A protein surface that mixes aromatic rings, charged side chains and exposed backbone makes competing demands on a binder. Nonpolar groups have to be covered, while any polar group that loses its water needs a new partner. The bacterial antirestriction protein ArdR presents such a surface, and the binder considered here is a nanobody.

Target sequence: MQFKKKIADEFRQNERPDLKGGVVVIFENEVSGWMNELRDPQHWEPGCVAIDENNKMWLAVGGNPYDGAMEWRKIPEARIARK

Starting nanobody sequence: QVQLVESGGGLVQAGDSLRLSCAASGRTSSILSMAWFRQAPGKEREFVAAINFIADKTYYADSVRGRFTISKDNAKNTVNLRMNSLKSEDTAIYYCAADDSAYGRANYYEDWFAYWGQGTQVTVSS

Folding the sequences together gives this model.
Amino acid sequence: MQFKKKIADEFRQNERPDLKGGVVVIFENEVSGWMNELRDPQHWEPGCVAIDENNKMWLAVGGNPYDGAMEWRKIPEARIARK
Amino acid sequence: QVQLVESGGGLVQAGDSLRLSCAASGRTSSILSMAWFRQAPGKEREFVAAINFIADKTYYADSVRGRFTISKDNAKNTVNLRMNSLKSEDTAIYYCAADDSAYGRANYYEDWFAYWGQGTQVTVSS
């Protein structure tokens, strides 16, 4: 999770600083996309991690890669920080 | 505001190639994905090809995979669709679409895209 935070920060700072807010979406340690707000889990394959400007994270869960995920499940910050 | 203008449509014979272009204007820096859809007479609009500008990945409907190529011309804010080995079944109005999000999936649906061109007719005769 800290590695994904670094990837998202680098994307926001170096690649697309013009994209304010929203979520950076990461799949298998690569930037997969971006949305102006967290929504539509079915647009993403399961295992994607969405990261907002405050480093809150959600995991795309359920479904399958072809049909997309069923929901975004929030990843608690306290559990991320303790690793 | 984003405006999309398609060009390059026309009448061709089966087996020919054709290149469609979609020029974007307005607030184009916000565009993170573009796609082509098509609508044949009496049919629903269907996905053809898409490109994700963030991941630099392209996606194709099964019916066109291996024959069509979507690409971006970075210098012109233009997305192209090169169509090879055209069939009569490819006859349709081809629409360019764009969105402010970049999605990471194999299939794309028309309600995912905020901006649309007016379409260009492609007619493939035998």

Residues are numbered sequentially along each chain, not by an antibody convention. All structures and effects on binding come from computation, not experiment. The starting nanobody, whose placement on the target is uncertain, is the initial running best, and each design mutates the running best.

The N52G/Y103R variant is predicted to bind less tightly than the running best. It removes an amide from CDR2 and exchanges a CDR3 ring for a positive charge. Neither version docks reliably, so the loss cannot be traced to a contact or to either mutation.

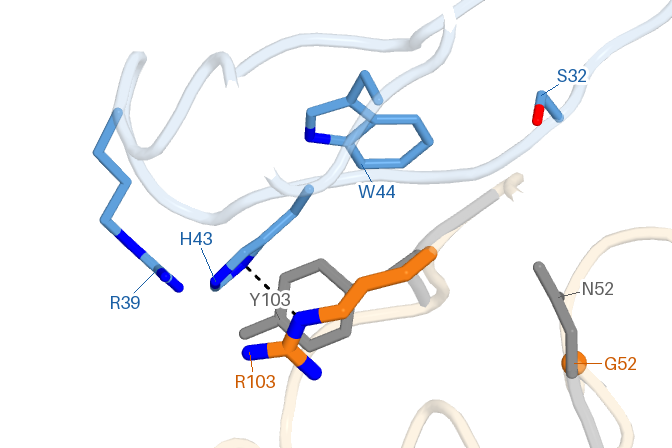
N52G and Y103R with target S32, R39, H43 and W44; in the close-ups, old side chains are gray, new ones orange and target residues blue. The close-ups each come from a single predicted structure, whose polar contacts are dashed; a bond that most other predictions lack is treated as absent in the text.

With L32Y in place, the binder is predicted to underperform the running best. Tyrosine is bulkier and more rigid than this CDR1 leucine and may be harder to accommodate, although the docking is too uncertain to show this.

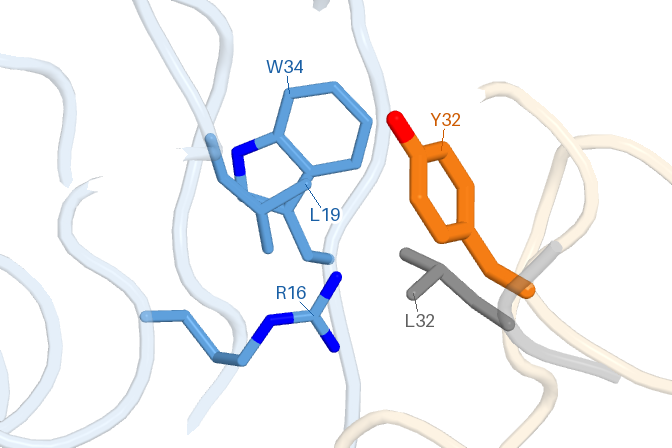
L32Y with target R16, L19 and W34.

Introducing S101E gives looser predicted binding. A small CDR3 hydroxyl becomes a carboxylate on a long, flexible arm, and the model establishes no partner for either.

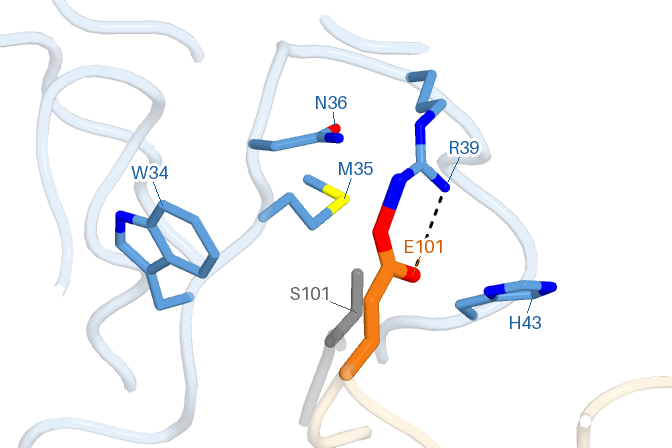
S101E with target W34, M35, N36, R39 and H43.

Against the target, the S29E/L32E/A102Y variant is computed to perform worse than the running best. CDR1 gains negative charge and CDR3 a large ring. With the orientation still unsettled, the effects of charge and bulk cannot be separated.

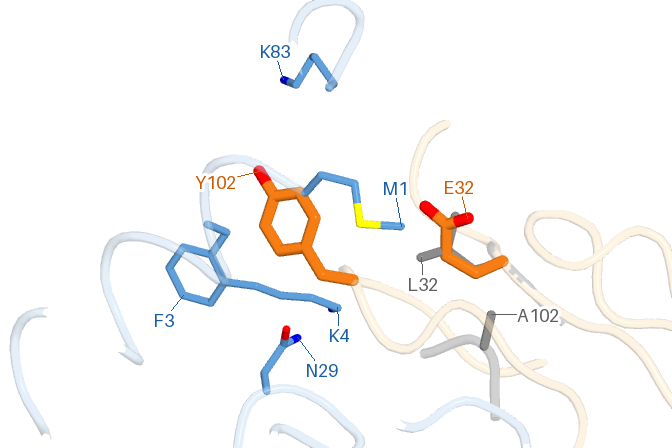
L32E and A102Y with target M1, F3, K4, N29 and K83, the old binder overlaid on the new pose.

Following A102S, R105H and N107L, the binder is expected to bind less tightly. CDR3 gains a hydroxyl, loses most of a positive charge and trades an amide for a hydrocarbon. No dependable contacts explain the decline.

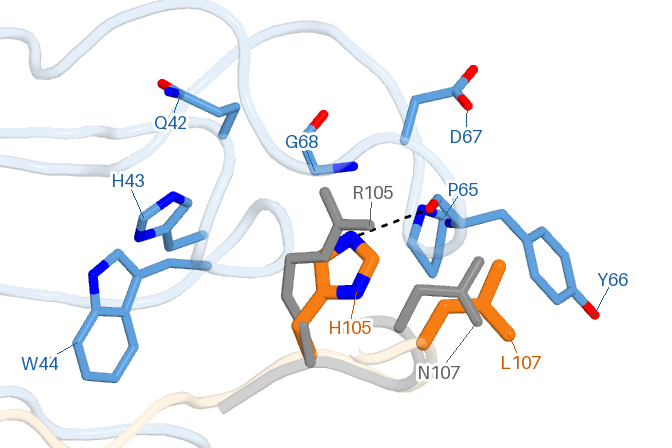
R105H and N107L with target Q42, H43, W44 and P65 to G68.

The A102G/N107R variant is predicted to bind about as tightly as the running best, which is retained. Removing a methyl group and adding a positive charge in CDR3 leaves the placement unresolved. Each mutation may be harmless, or their effects may cancel.

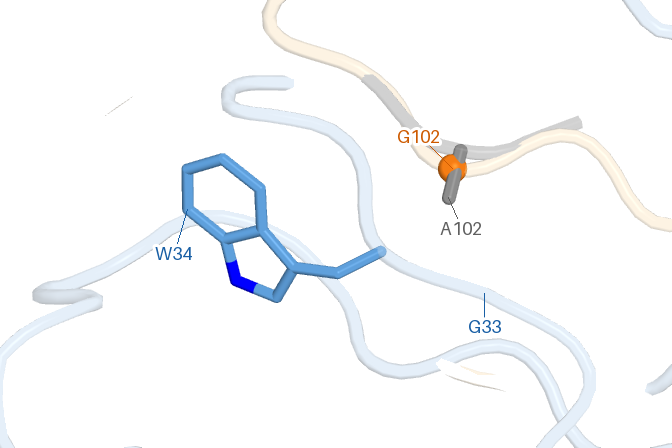
A102G with target G33 and W34.

With L32R and Y103L in place, the modelled binder underperforms the running best. CDR1 acquires a charge where it had a nonpolar group, and CDR3 loses an aromatic ring. The structures are too doubtful to show which matters.

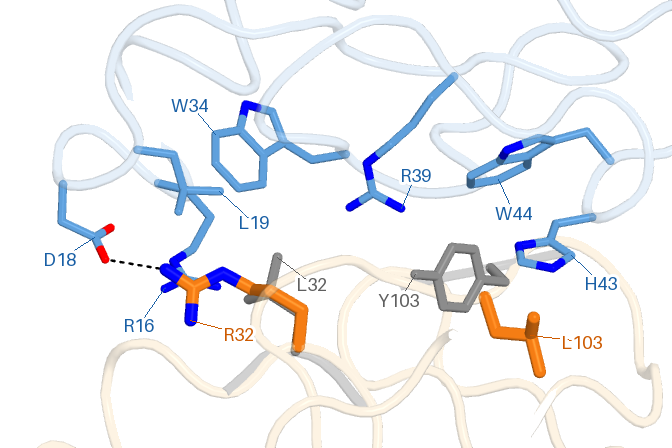
L32R and Y103L with target R16, D18, L19, W34, R39, H43 and W44.

Introducing S101T, R105K and N107G leaves predicted binding about level, and the running best stays. The first two mutations conserve a hydroxyl and a positive charge in CDR3, while the third deletes a side chain. The complex remains poorly defined.

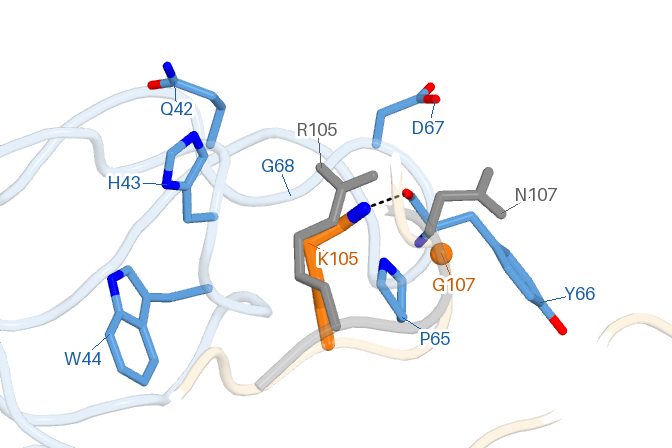
R105K and N107G with target Q42, H43, W44 and P65 to G68.

The I54Y variant performs worse than the running best in the prediction. A compact, branched CDR2 side chain may fit better than a long phenol, though no trustworthy geometry supports that inference at this stage.

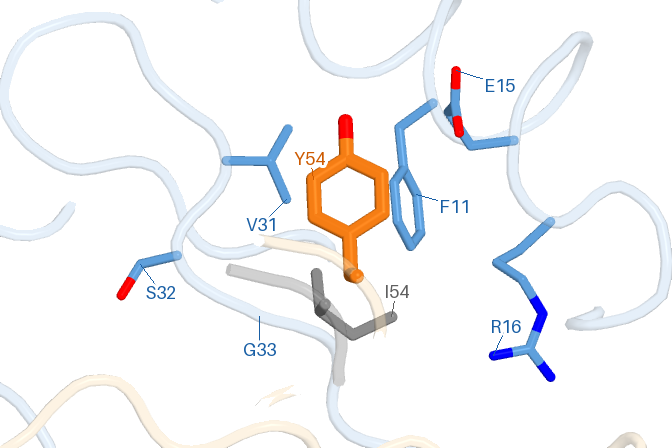
I54Y with target F11, E15, R16, V31, S32 and G33.

Following S101Y, the binder is expected to hold the target less tightly. Like glutamate, tyrosine extends well beyond the original CDR3 serine. Limited room would account for both results, but the docking cannot confirm it.

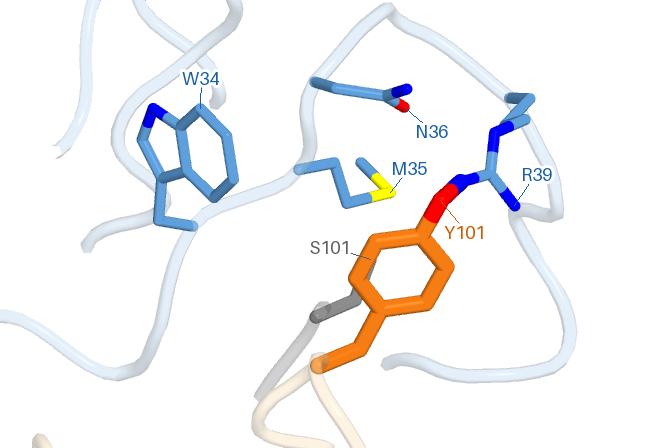
S101Y with target W34, M35, N36 and R39.

The Y103D/N107Y variant is predicted to bind less tightly than the running best. One CDR3 ring gives way to a carboxylate and another appears further along the loop. No reliable binding mode emerges to explain the result.

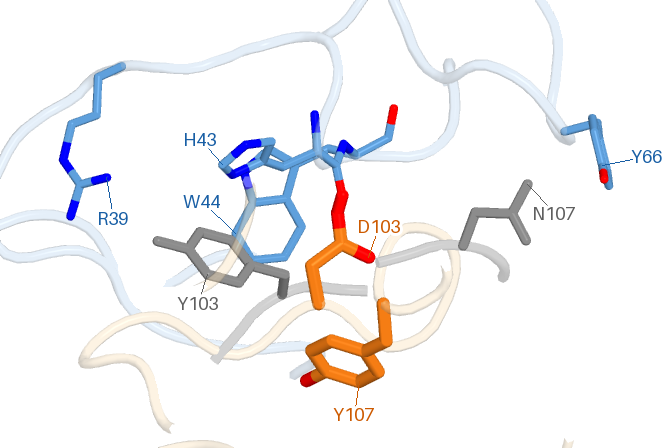
Y103D and N107Y with target R39, H43, W44 and Y66.

With Y103D and R105L in place, the binder is computed to underperform the running best. Both mutations make CDR3 more negative, and its contacts remain unknown. Every replacement of binder Y103 so far accompanies a predicted loss, but none has been made alone.

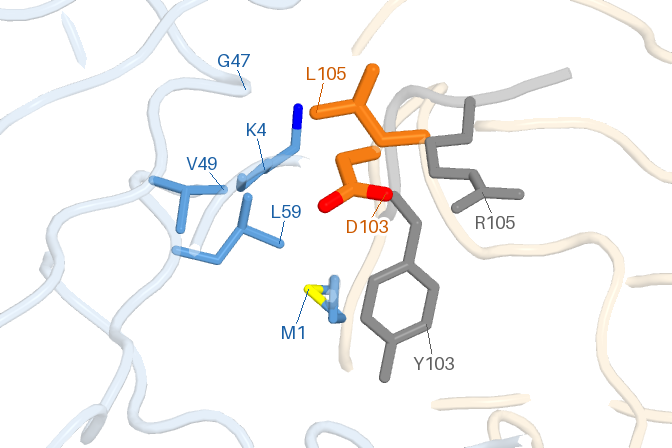
Y103D and R105L with target M1, K4, G47, V49 and L59, the old binder overlaid on the new pose.

Introducing G104N and A106R gives tighter predicted binding, and this design becomes the running best. The binder now adopts a defined orientation. In CDR3, N104 hydrogen-bonds to target S32, rests against W44 and C48, and forms a main-chain hydrogen bond with E45. Binder R106 lies against target P65 and Y66.

Glycine and alanine offer little surface, so the larger side chains plausibly give the loop a grip on the target, and replacing glycine may also restrict its motion. The contributions of the two mutations are not separated.

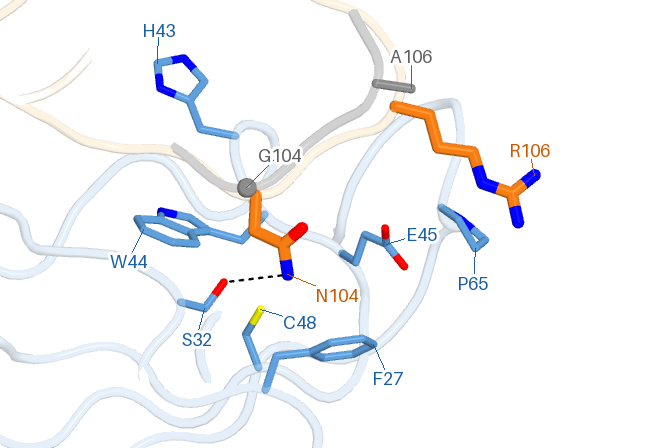
G104N and A106R with target F27, S32, H43, W44, E45, C48 and P65.

Against the target, the K57R/S101D/R105I variant is predicted to perform far better than the running best, and replaces it. In CDR2, K57 has no persistent partner, whereas R57 forms a salt bridge with target E30. In CDR3, the hydrogen bond from S101 to target R39 becomes a salt bridge from D101, albeit close to the like charge of target D40. Aspartate is shorter than the glutamate and tyrosine tried earlier, which may matter, although the background also differs.

Binder R105 hydrogen-bonds to the backbone of target Q42, Y66 and D67 and lies along H43, W44, D67 and G68. Its replacement, I105, gives up those hydrogen bonds and settles against H43, W44 and E45. Nearby, binder N104 gains a hydrogen bond to the backbone of target E45, while R106 and N107 form main-chain bonds with target P65 and Y66, respectively. Binder L32 loses its packing on target L19 and W34, and A102 loses a main-chain bond to W34. Better charge pairing and a reseated CDR3 probably outweigh these losses, but no single mutation can be credited.

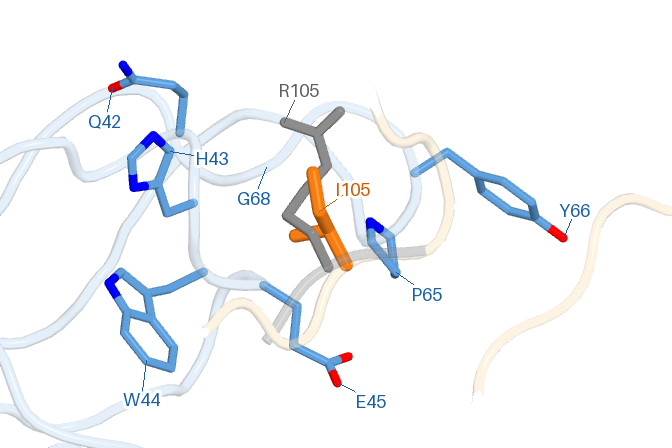
R105I with target Q42, H43, W44, E45, P65, Y66 and G68.

Following L32Q, the binder is expected to bind more tightly, and the mutation is carried forward. The CDR1 leucine only grazes target R16, L19 and W34, whereas glutamine hydrogen-bonds to the W34 backbone. Binder I54 gains packing on target V31 and I105 on G68, while A55 loses its packing on S32.

A neutral amide apparently serves this exposed backbone better than a loosely held hydrocarbon does. Polarity alone may not suffice, since tyrosine, glutamate and arginine all appear here in designs predicted to be weaker, though in an earlier background and, for the charged residues, alongside other mutations.

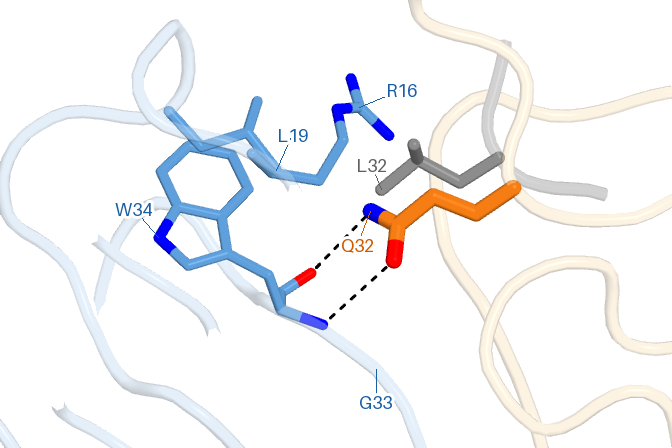
L32Q with target R16, L19, G33 and W34.

The Y109K variant is predicted to bind less tightly than the running best. The CDR3 tyrosine merely brushes target D67, and lysine finds no lasting partner despite that nearby negative charge. Elsewhere, the salt bridge from binder R57 to target E30 disappears, as does the packing of I105 on W44. Binder N104 exchanges its side-chain bond to the target E45 backbone for a main-chain bond and gains contact with C48. These distant changes suggest that Y109 helps position the loop.

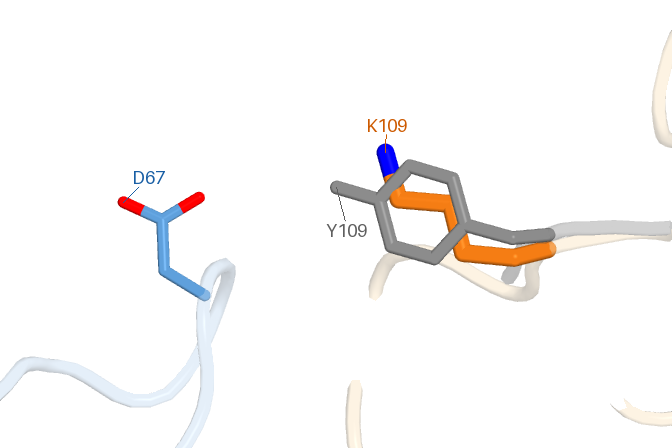
Y109K with target D67.

With A102S in place, the modelled binder underperforms the running best by a wide margin. The CDR3 alanine makes only light contact with target S32, G33, H43 and W44, and serine is similarly marginal against G33, W34 and W44. However, binder Q32 loses its hydrogen bond to the target W34 backbone, the S29 backbone loses its bond to R16, and I54 leaves V31. Binder A55 and N104 gain packing on target S32.

The local contacts do not explain so large an effect. One possibility is that an unpaired hydroxyl in a confined space shifts the neighboring loops. This would fit the earlier designs, in which serine and tyrosine here accompany predicted losses and glycine does not.

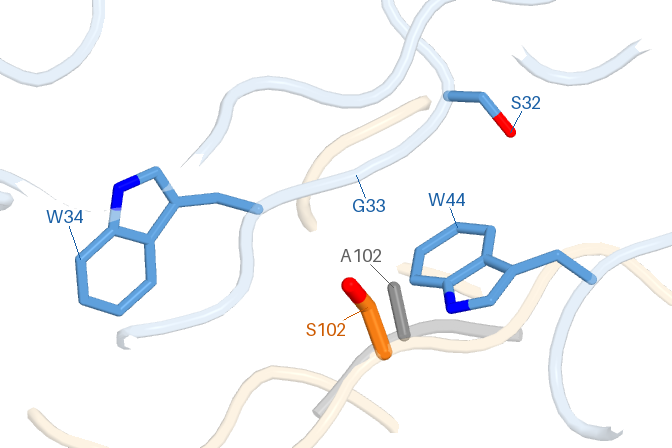
A102S with target S32, G33, W34 and W44.

Introducing R57Y and Y103W gives much looser predicted binding. In CDR2, the salt bridge to target E30 is lost, and Y57 only skims E30 and S32. In CDR3, W103 keeps the tyrosine's packing on target H43 and adds a hydrogen bond to it. Binder N104 gains packing on target E45 and N107 a hydrogen bond to the Y66 backbone, while I105 loses G68. The missing salt bridge is a plausible cause, but a cost from the larger tryptophan cannot be excluded.

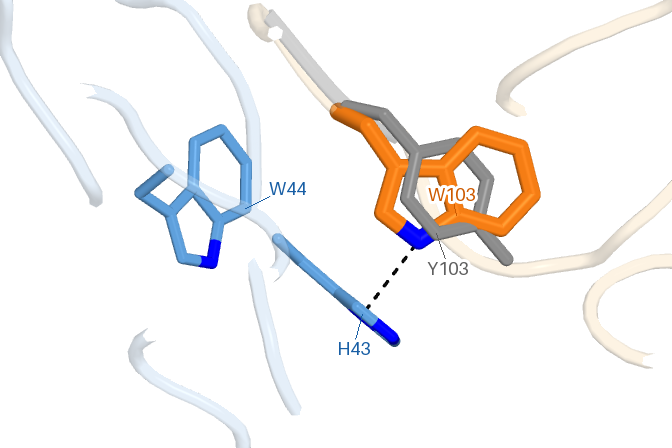
Y103W with target H43 and W44.

The best design overall carries L32Q, K57R, S101D, G104N, R105I and A106R. It is predicted to bind far better than the starting nanobody, and its interface is modelled with confidence.

Final nanobody sequence: QVQLVESGGGLVQAGDSLRLSCAASGRTSSIQSMAWFRQAPGKEREFVAAINFIADRTYYADSVRGRFTISKDNAKNTVNLRMNSLKSEDTAIYYCAADDDAYNIRNYYEDWFAYWGQGTQVTVSS

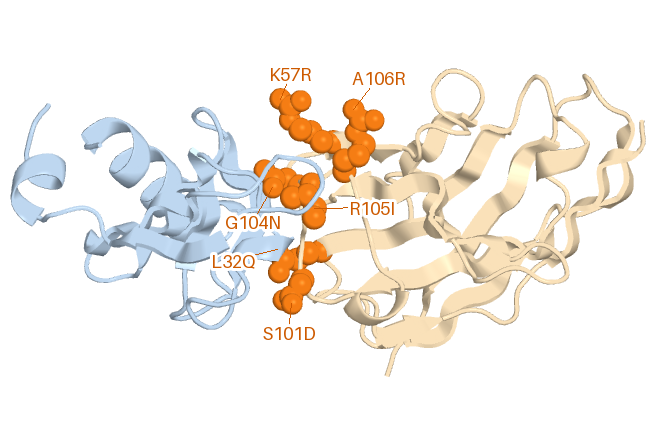
The whole final complex, with the target pale blue, the binder pale orange and side chains that differ from the start shown as orange spheres.

The predictions favor a CDR3 that covers target H43 to E45 and P65 to G68 while satisfying their backbone. Binder I105 supplies a branched nonpolar group between these stretches, and the rings of Y103 and W112 rest on target H43. The amide at 104 packs on target W44 and bonds to the E45 backbone, while R106 and N107 lie against Y66 and make main-chain bonds to P65 and Y66. N107 also hydrogen-bonds to target D67. Complementary charges flank this patch, with arginine at binder 57 facing target E30 and a short acid at 101 facing R39.

In CDR1 and CDR2, the favored design offers neutral amides to the target's strand backbone, Q32 to W34 and N52 to S32. Binder I54 covers target F11 and V31 to G33, and the S29 backbone bonds to R16. The predictions argue against a hydroxyl at binder 102, long side chains at 101, tyrosine at 32 or 54 and lysine at 109, and less directly against replacing R57 or Y103. Even residues that scarcely meet the target, such as binder A102 and Y109, appear worth preserving.